Substitutions in a minibinder against a Zhenpiania hominis oxidase family protein

The surface this binder covers on its target, a pyridoxamine 5'-phosphate oxidase family protein from Zhenpiania hominis, runs from a largely nonpolar helical patch across neighbouring strands to a loop with exposed backbone. The 63-residue minibinder meets it mainly through its third helix and C-terminal tail. All structures and binding outcomes here are computed predictions, not measurements.

Target sequence: MDEIMEFLKECKTSFVATCGGDQPYVRPQGFSMIYNGSLCFCTADEKATSKELKANPNVEISAANGTKFIRIRGKAEFQGQDAAEKALEMMPQLAQMVRPGKFEIFAVKGGTAVIADLTTGESKTIAL

Starting binder sequence: GEPDFEAIYKRAGKAENAEEFYEFAADVVDEADEKGYSPEQKKEIYKEIAILARLFIQFKIFQ

Here is the predicted structure of the unmutated complex.
Amino acid sequence: MDEIMEFLKECKTSFVATCGGDQPYVRPQGFSMIYNGSLCFCTADEKATSKELKANPNVEISAANGTKFIRIRGKAEFQGQDAAEKALEMMPQLAQMVRPGKFEIFAVKGGTAVIADLTTGESKTIAL
Amino acid sequence: GEPDFEAIYKRAGKAENAEEFYEFAADVVDEADEKGYSPEQKKEIYKEIAILARLFIQFKIFQ
């Protein structure tokens, strides 16, 4: 888990892939955290990302930095207000970018994270 | 004195589009120079602007 967080912080931006029916969508995002043992990301209730994940929880997050990359695959599980409050505590900048009560946290569960480095040929698979 | 990050965050949140965010960022940079903040203080301000820009893109630009 710490290895995943370290790499995501190094990349700064990661990209969230969702399904809108048969159409894939990919959008940037700038926040992640470990909360109650789960890898979590954020969205907002009015955003298409949120609506898509609620209709189809299949999600993948990808990021790269140089020759290193991560692929995080699983199902989105939306969290309660306690997770949203923790996220705002960890990254206060969020409070001015989202509306109170619309800010949402989802955990990615039931899948895997793969961290790979093309220069060493090494990869690591972490269960989520 | 010290930079007022809470005020900077509020100003960032008022931007409705990319042009307004750019103007906000430029104003904060100019004000830091005018106030004579140390290099370390300016570095911290620039880091905060970068964080705010990524969140602005996520929440204010993309659907």

At the start, binder Leu55 and Phe59 lie against target Leu94 and its neighbours, while binder Gln58 hydrogen-bonds to the backbone of target Gly30 and Cys42. Each mutant is built on and compared with the parent, the best design so far. All substitutions are in the binder.

1. Engineered into the starting design, D27N is predicted to tighten binding. Neither Asp27 nor Asn27, in the binder's second helix, keeps steady contact with the target. The substitution removes a negative charge, but no contact explains the gain. This mutant becomes the parent.

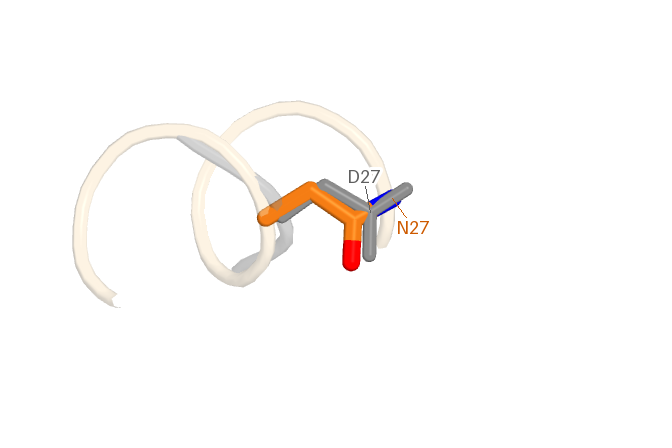
D27N, with the old side chain gray and the new one orange; target residues, blue in the close-ups, are too distant to be drawn here. Only one of the repeated predictions is pictured each time, with dashes for its possible hydrogen bonds; the text goes by what most predictions agree on, which may be fewer bonds.

2. Upon R54T + I57V, the complex is predicted to form less readily. In the third helix, Arg54 rests against target Lys12, whereas the shorter Thr54 hydrogen-bonds to Thr13 and touches Gly30. Position 57 only grazes target Pro28 with either side chain. The new hydrogen bond brings no net benefit, and the parent stays.

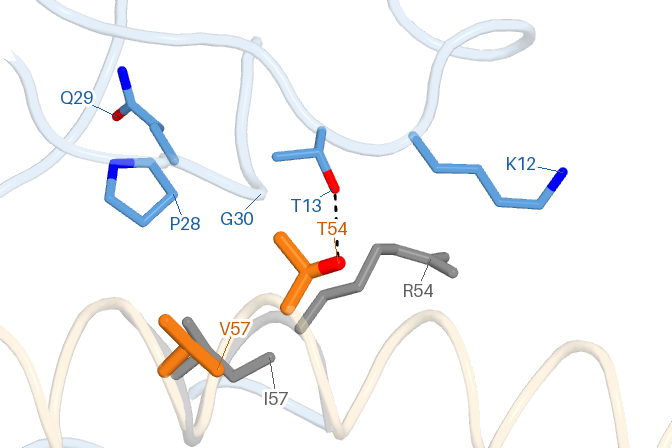
R54T + I57V beside target Lys12, Thr13, Pro28 and Gly30.

3. With D30E + L55F, predicted binding stays about level. Binder position 30 has no steady target contact. Phe55 keeps the leucine's contacts with target Gly30, Met91, Gln93 and Leu94 and adds Phe31, while binder Phe59 trades target Met97 for Phe103. The site seems to accommodate a larger hydrophobic group, but neither substitution is kept.

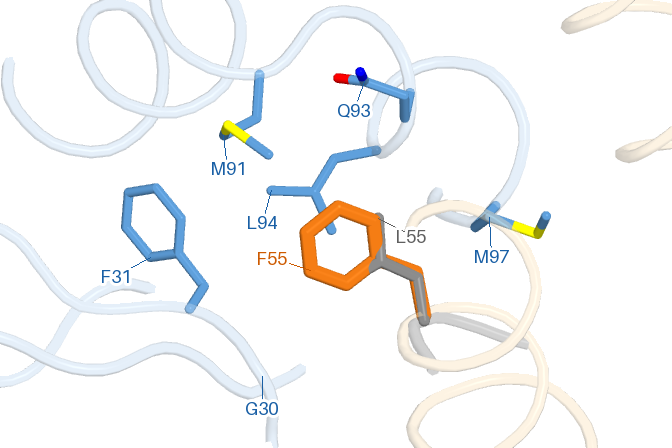
L55F among target Gly30, Phe31, Met91, Gln93 and Leu94.

4. The takeaway for L55V + F62Y is that predicted binding deteriorates. Val55 loses target Gly30 and Met91 and touches Met97, which binder Leu52 lets go. In the tail, Tyr62 keeps the phenylalanine's contacts with target Arg27, Pro28 and Lys47. Valine may be too short to fill the site, though the pairing leaves the cause open.

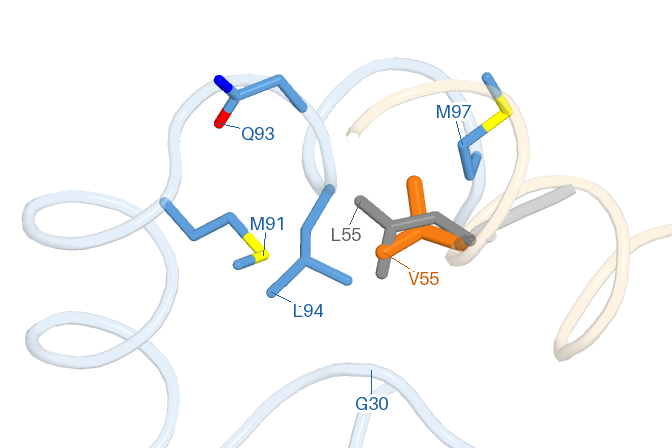
L55V near target Gly30, Met91, Gln93, Leu94 and Met97.

5. Under E48D, modelled binding is worse. Both acids hydrogen-bond from the third helix to target Gln93, so no lost contact accounts for the result. Aspartate is one methylene shorter and may make that bond with poorer geometry. Glu48 stays.

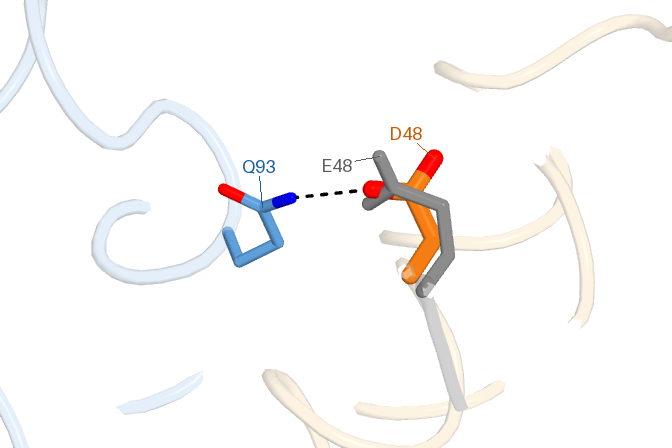
E48D beside target Gln93.

6. Introduced into the parent, Y9S + F62Q loosens predicted binding. Tyr9, in the first helix, lies against target Pro92 and Gln93, while the small Ser9 only brushes Gln93 and Gln96. Gln62 keeps its predecessor's contacts and adds a hydrogen bond to the backbone of target Pro28. Elsewhere, binder Glu48 gains packing against target Gln93 and Leu55 loses target Gly30. Giving up either aromatic ring could be the cost.

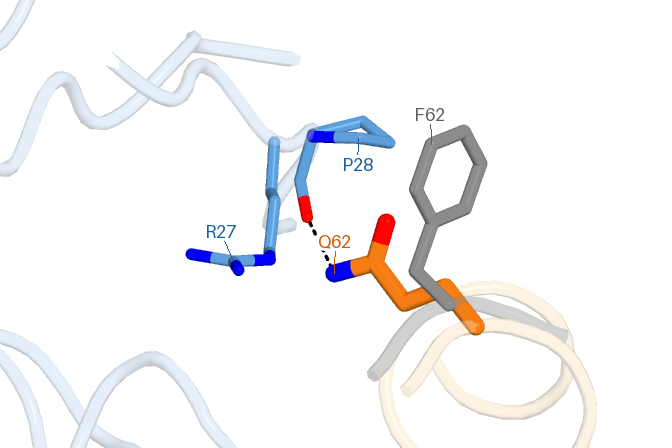
F62Q beside target Arg27 and Pro28.

7. Upon L55D + K60R, the complex is expected to form far less readily. The mutant cannot be placed reliably on the target, so its contacts are unknown. In the parent, Lys60 leans on target Met97, and arginine preserves its charge. Aspartate at 55 is the likelier problem, since it would put a charge against target Met91 and Leu94.

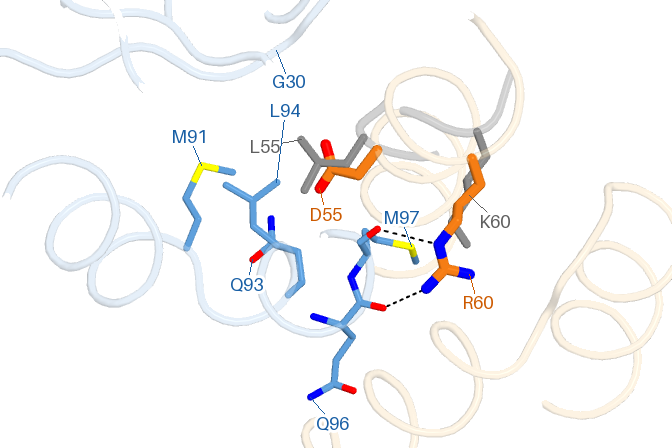
L55D + K60R with target Gly30, Met91, Leu94 and Met97.

8. With L55K + F62L, predicted binding drops sharply. Again there is no trustworthy model of the complex. Lysine brings the opposite charge to the largely nonpolar site of Leu55, and Leu62 removes the ring that lay on target Arg27 and Pro28. The result fits a penalty for burying either charge at 55, without isolating it.

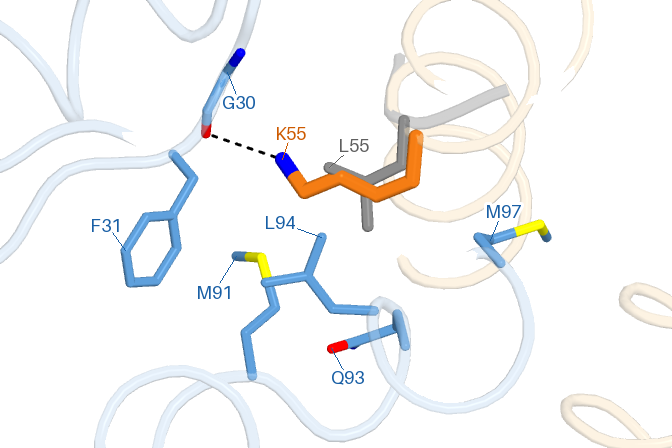
L55K with target Gly30, Phe31, Met91 and Leu94.

9. For R54T alone, the takeaway is that computed binding deteriorates. Thr54 again exchanges target Lys12 for a hydrogen bond to Thr13. Nearby, binder Gln58 picks up target Pro28, and Phe59 gains Phe103 but loses Ala44. This substitution is therefore enough for a loss without I57V, perhaps because threonine lacks arginine's reach and suits a helix less well.

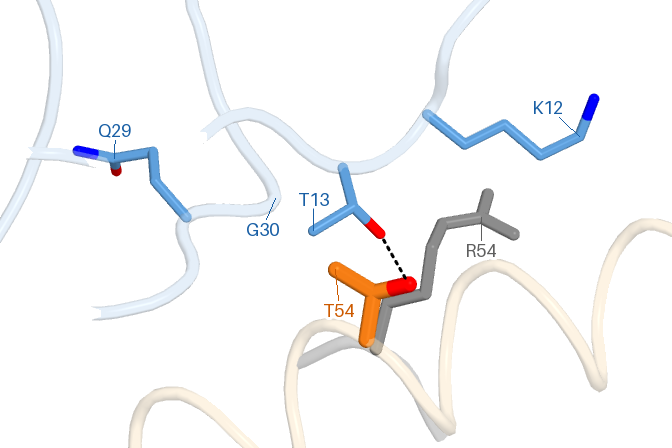
R54T near target Lys12, Thr13, Gln29 and Gly30.

10. Under G13Y + L55G, predicted binding is far worse, and the binder's placement is uncertain. Gly13 in the first helix only skims target Gln96, and a tyrosine there adds considerable bulk. Gly55 removes a central hydrophobic side chain and may also destabilize the third helix. Either could contribute, and the parent is unchanged.

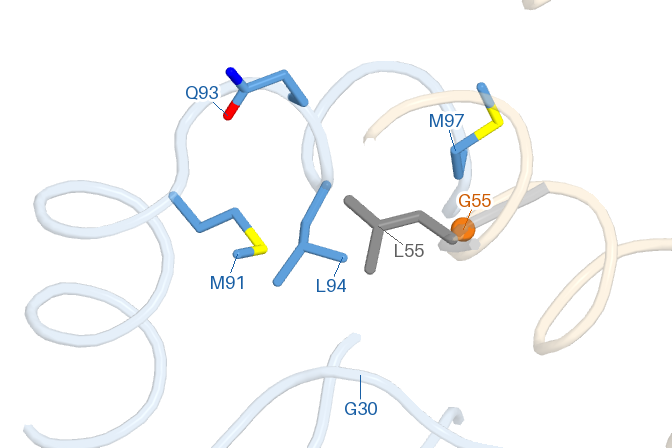
L55G with target Gly30, Met91, Gln93 and Leu94.

11. Built into the parent, Y9R + I57V tightens predicted binding. Arg9 gives up target Pro92 but stays against Gln93, and binder Glu48 now packs against that glutamine as well as hydrogen-bonding to it. Val57 remains marginal at target Pro28, and binder Phe62 loses target Arg27. A long polar side chain may suit the glutamine, but the two substitutions share the credit. Both pass into the new parent.

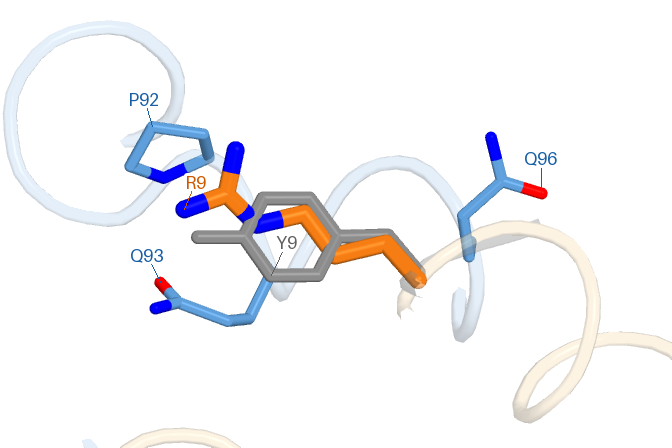
Y9R beside target Pro92, Gln93 and Gln96.

12. Upon A18P + D30E, the complex is predicted to form more readily. Both positions are in the binder's second helix, with no steady target contact before or after. Proline near the start of a helix can steady it, and glutamate favors helices more than aspartate does, so an effect on the fold is possible. The contacts offer no explanation. This mutant becomes the parent.

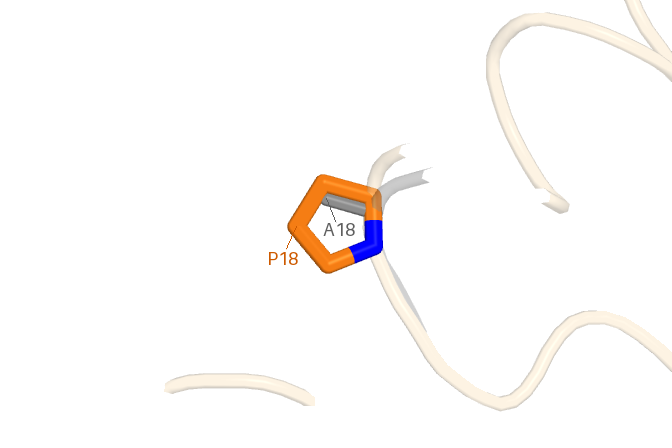
A18P, with no target residue near enough to be drawn.

13. With R54Q + Q58N, modelled binding falls steeply. Gln54 leaves target Lys12 and makes only glancing contacts. Asn58 loses target Gln29 and the hydrogen bonds to the Gly30 and Cys42 backbone, bonding instead through its own backbone to Lys47. Binder Phe59 loses its bond to that lysine, and Ile51 and Leu55 lose target Met91 and Gly30, respectively. The shorter side chains appear to unseat the helix.

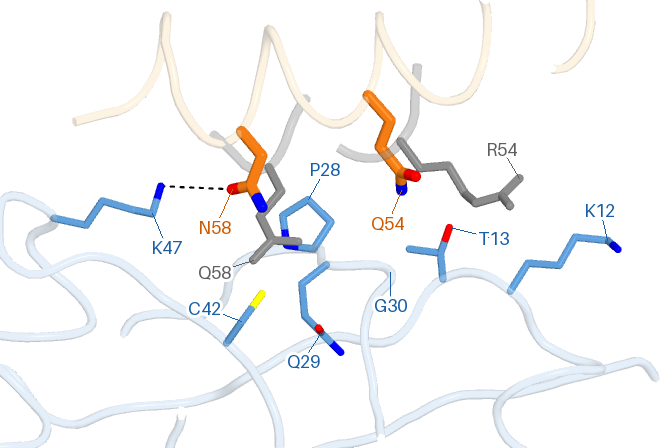
R54Q + Q58N near target Lys12, Gln29, Gly30, Cys42 and Lys47.

14. The takeaway for R9L is that predicted binding deteriorates greatly. Leu9 touches both target Pro92 and Gln93, but binder Glu48 loses its packing against Gln93. This single substitution shows that arginine matters in the current parent. Its length and charge may help organize the polar groups around the glutamine in a way leucine cannot.

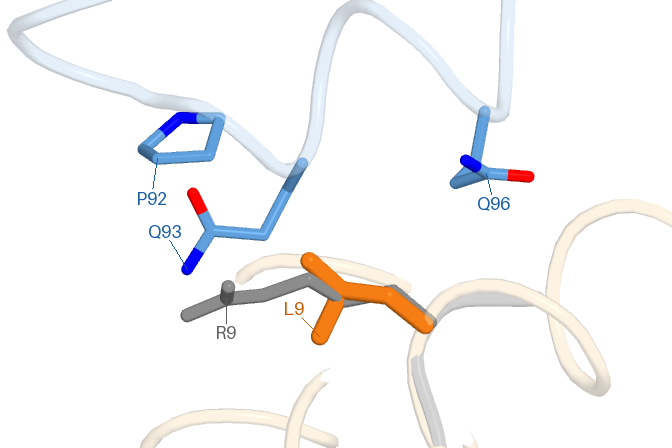
R9L beside target Pro92, Gln93 and Gln96.

15. Under I51L + R54K, computed binding is worse. Leu51, in the third helix, touches target Met91 and Gln93 just as isoleucine does. Lys54 replaces arginine's packing on target Lys12 with a hydrogen bond to that residue's backbone. Keeping hydrophobicity at 51 and charge at 54 is not enough, so shape may matter at one or both.

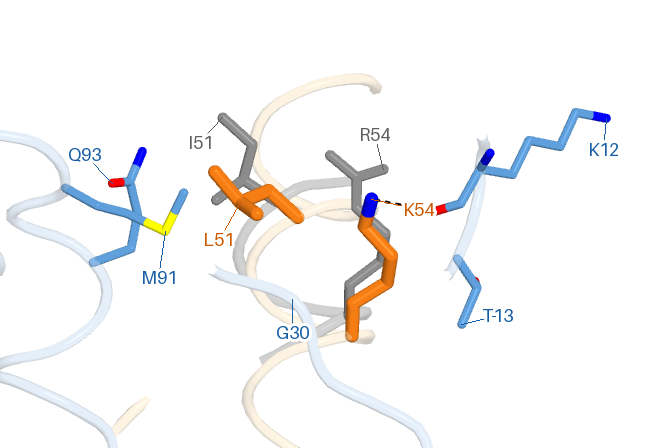
I51L + R54K near target Lys12, Met91 and Gln93.

16. Engineered into the parent, E48T is predicted to loosen binding. Thr48 hardly reaches target Gln93, losing both the hydrogen bond and the packing that glutamate provides. Together with E48D, this suggests that the position needs glutamate's length.

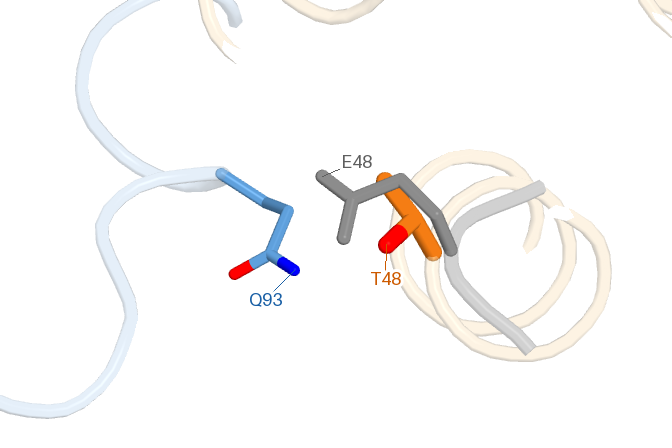
E48T beside target Gln93.

17. Upon E48D + I51L, the modelled complex forms less readily. Asp48 keeps the hydrogen bond to target Gln93 but no longer packs against it. Leu51 retains target Met91 and Gln93, and binder Phe59 gains target Phe103. E48D was already unfavorable alone in an earlier parent, so the effect of Leu51 remains unresolved.

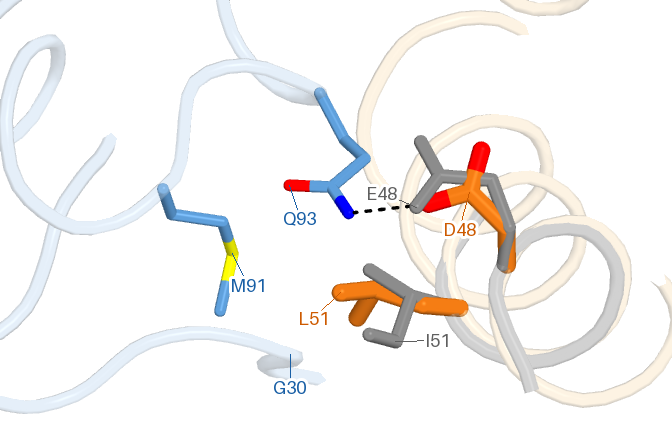
E48D + I51L near target Gly30, Met91 and Gln93.

18. With R9Y + E19A, predicted binding goes down. The restored Tyr9 regains target Pro92, while binder Glu48 again loses its packing on target Gln93. Position 19, in the second helix, has no steady target contact either way. The result agrees with a preference for Arg9, although E19A may contribute, and the parent stays.

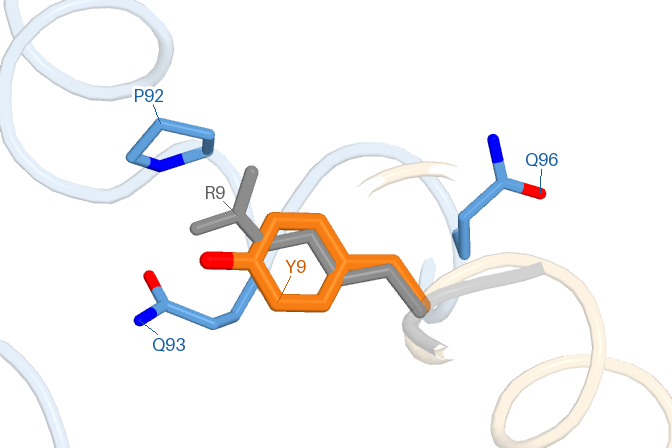
R9Y beside target Pro92, Gln93 and Gln96.

The best design is mutant 12, which carries Y9R + A18P + D27N + D30E + I57V. It has a confidently modelled interface and is predicted to bind far better than the starting design.

Final binder sequence: GEPDFEAIRKRAGKAENPEEFYEFAANVVEEADEKGYSPEQKKEIYKEIAILARLFVQFKIFQ

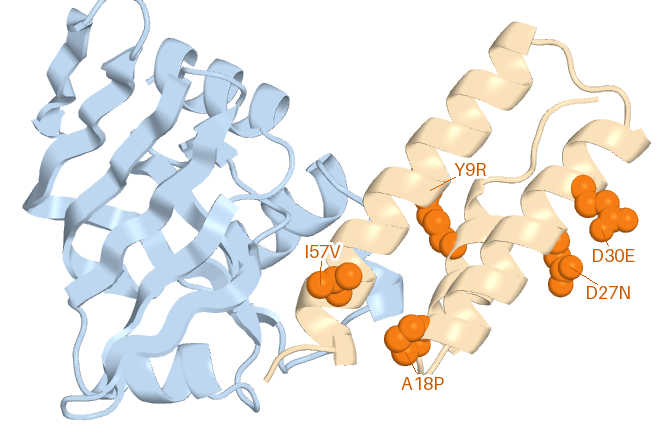
The final complex, with the target pale blue, the binder pale orange and the side chains that differ from the start as orange spheres.

On this target, the predictions favor a hydrophobic core on the binder's third helix. Position 55 suits leucine, or apparently phenylalanine, against target Met91 and Leu94, whereas every mutant with a smaller or charged residue there fares worse. Binder Ile51, Leu52, Phe56 and Phe59 complete the core around target Met91, Leu94 and Met97, although the last three are never varied.

Around that core, the predictions favor long polar side chains: Arg9 and Glu48 at target Gln93, Arg54 at Lys12, and Gln58 reaching the backbone of Gly30 and Cys42. In the tail, Phe62 covers target Pro28, and the binder's backbone hydrogen-bonds to target Lys47 and Ala48. The models argue against leucine at 9, against shortening these polar residues, and against assuming that a new hydrogen bond means a gain. They also favor Asn27 and the Pro18 and Glu30 pair in the binder's second helix, for reasons the interface does not reveal.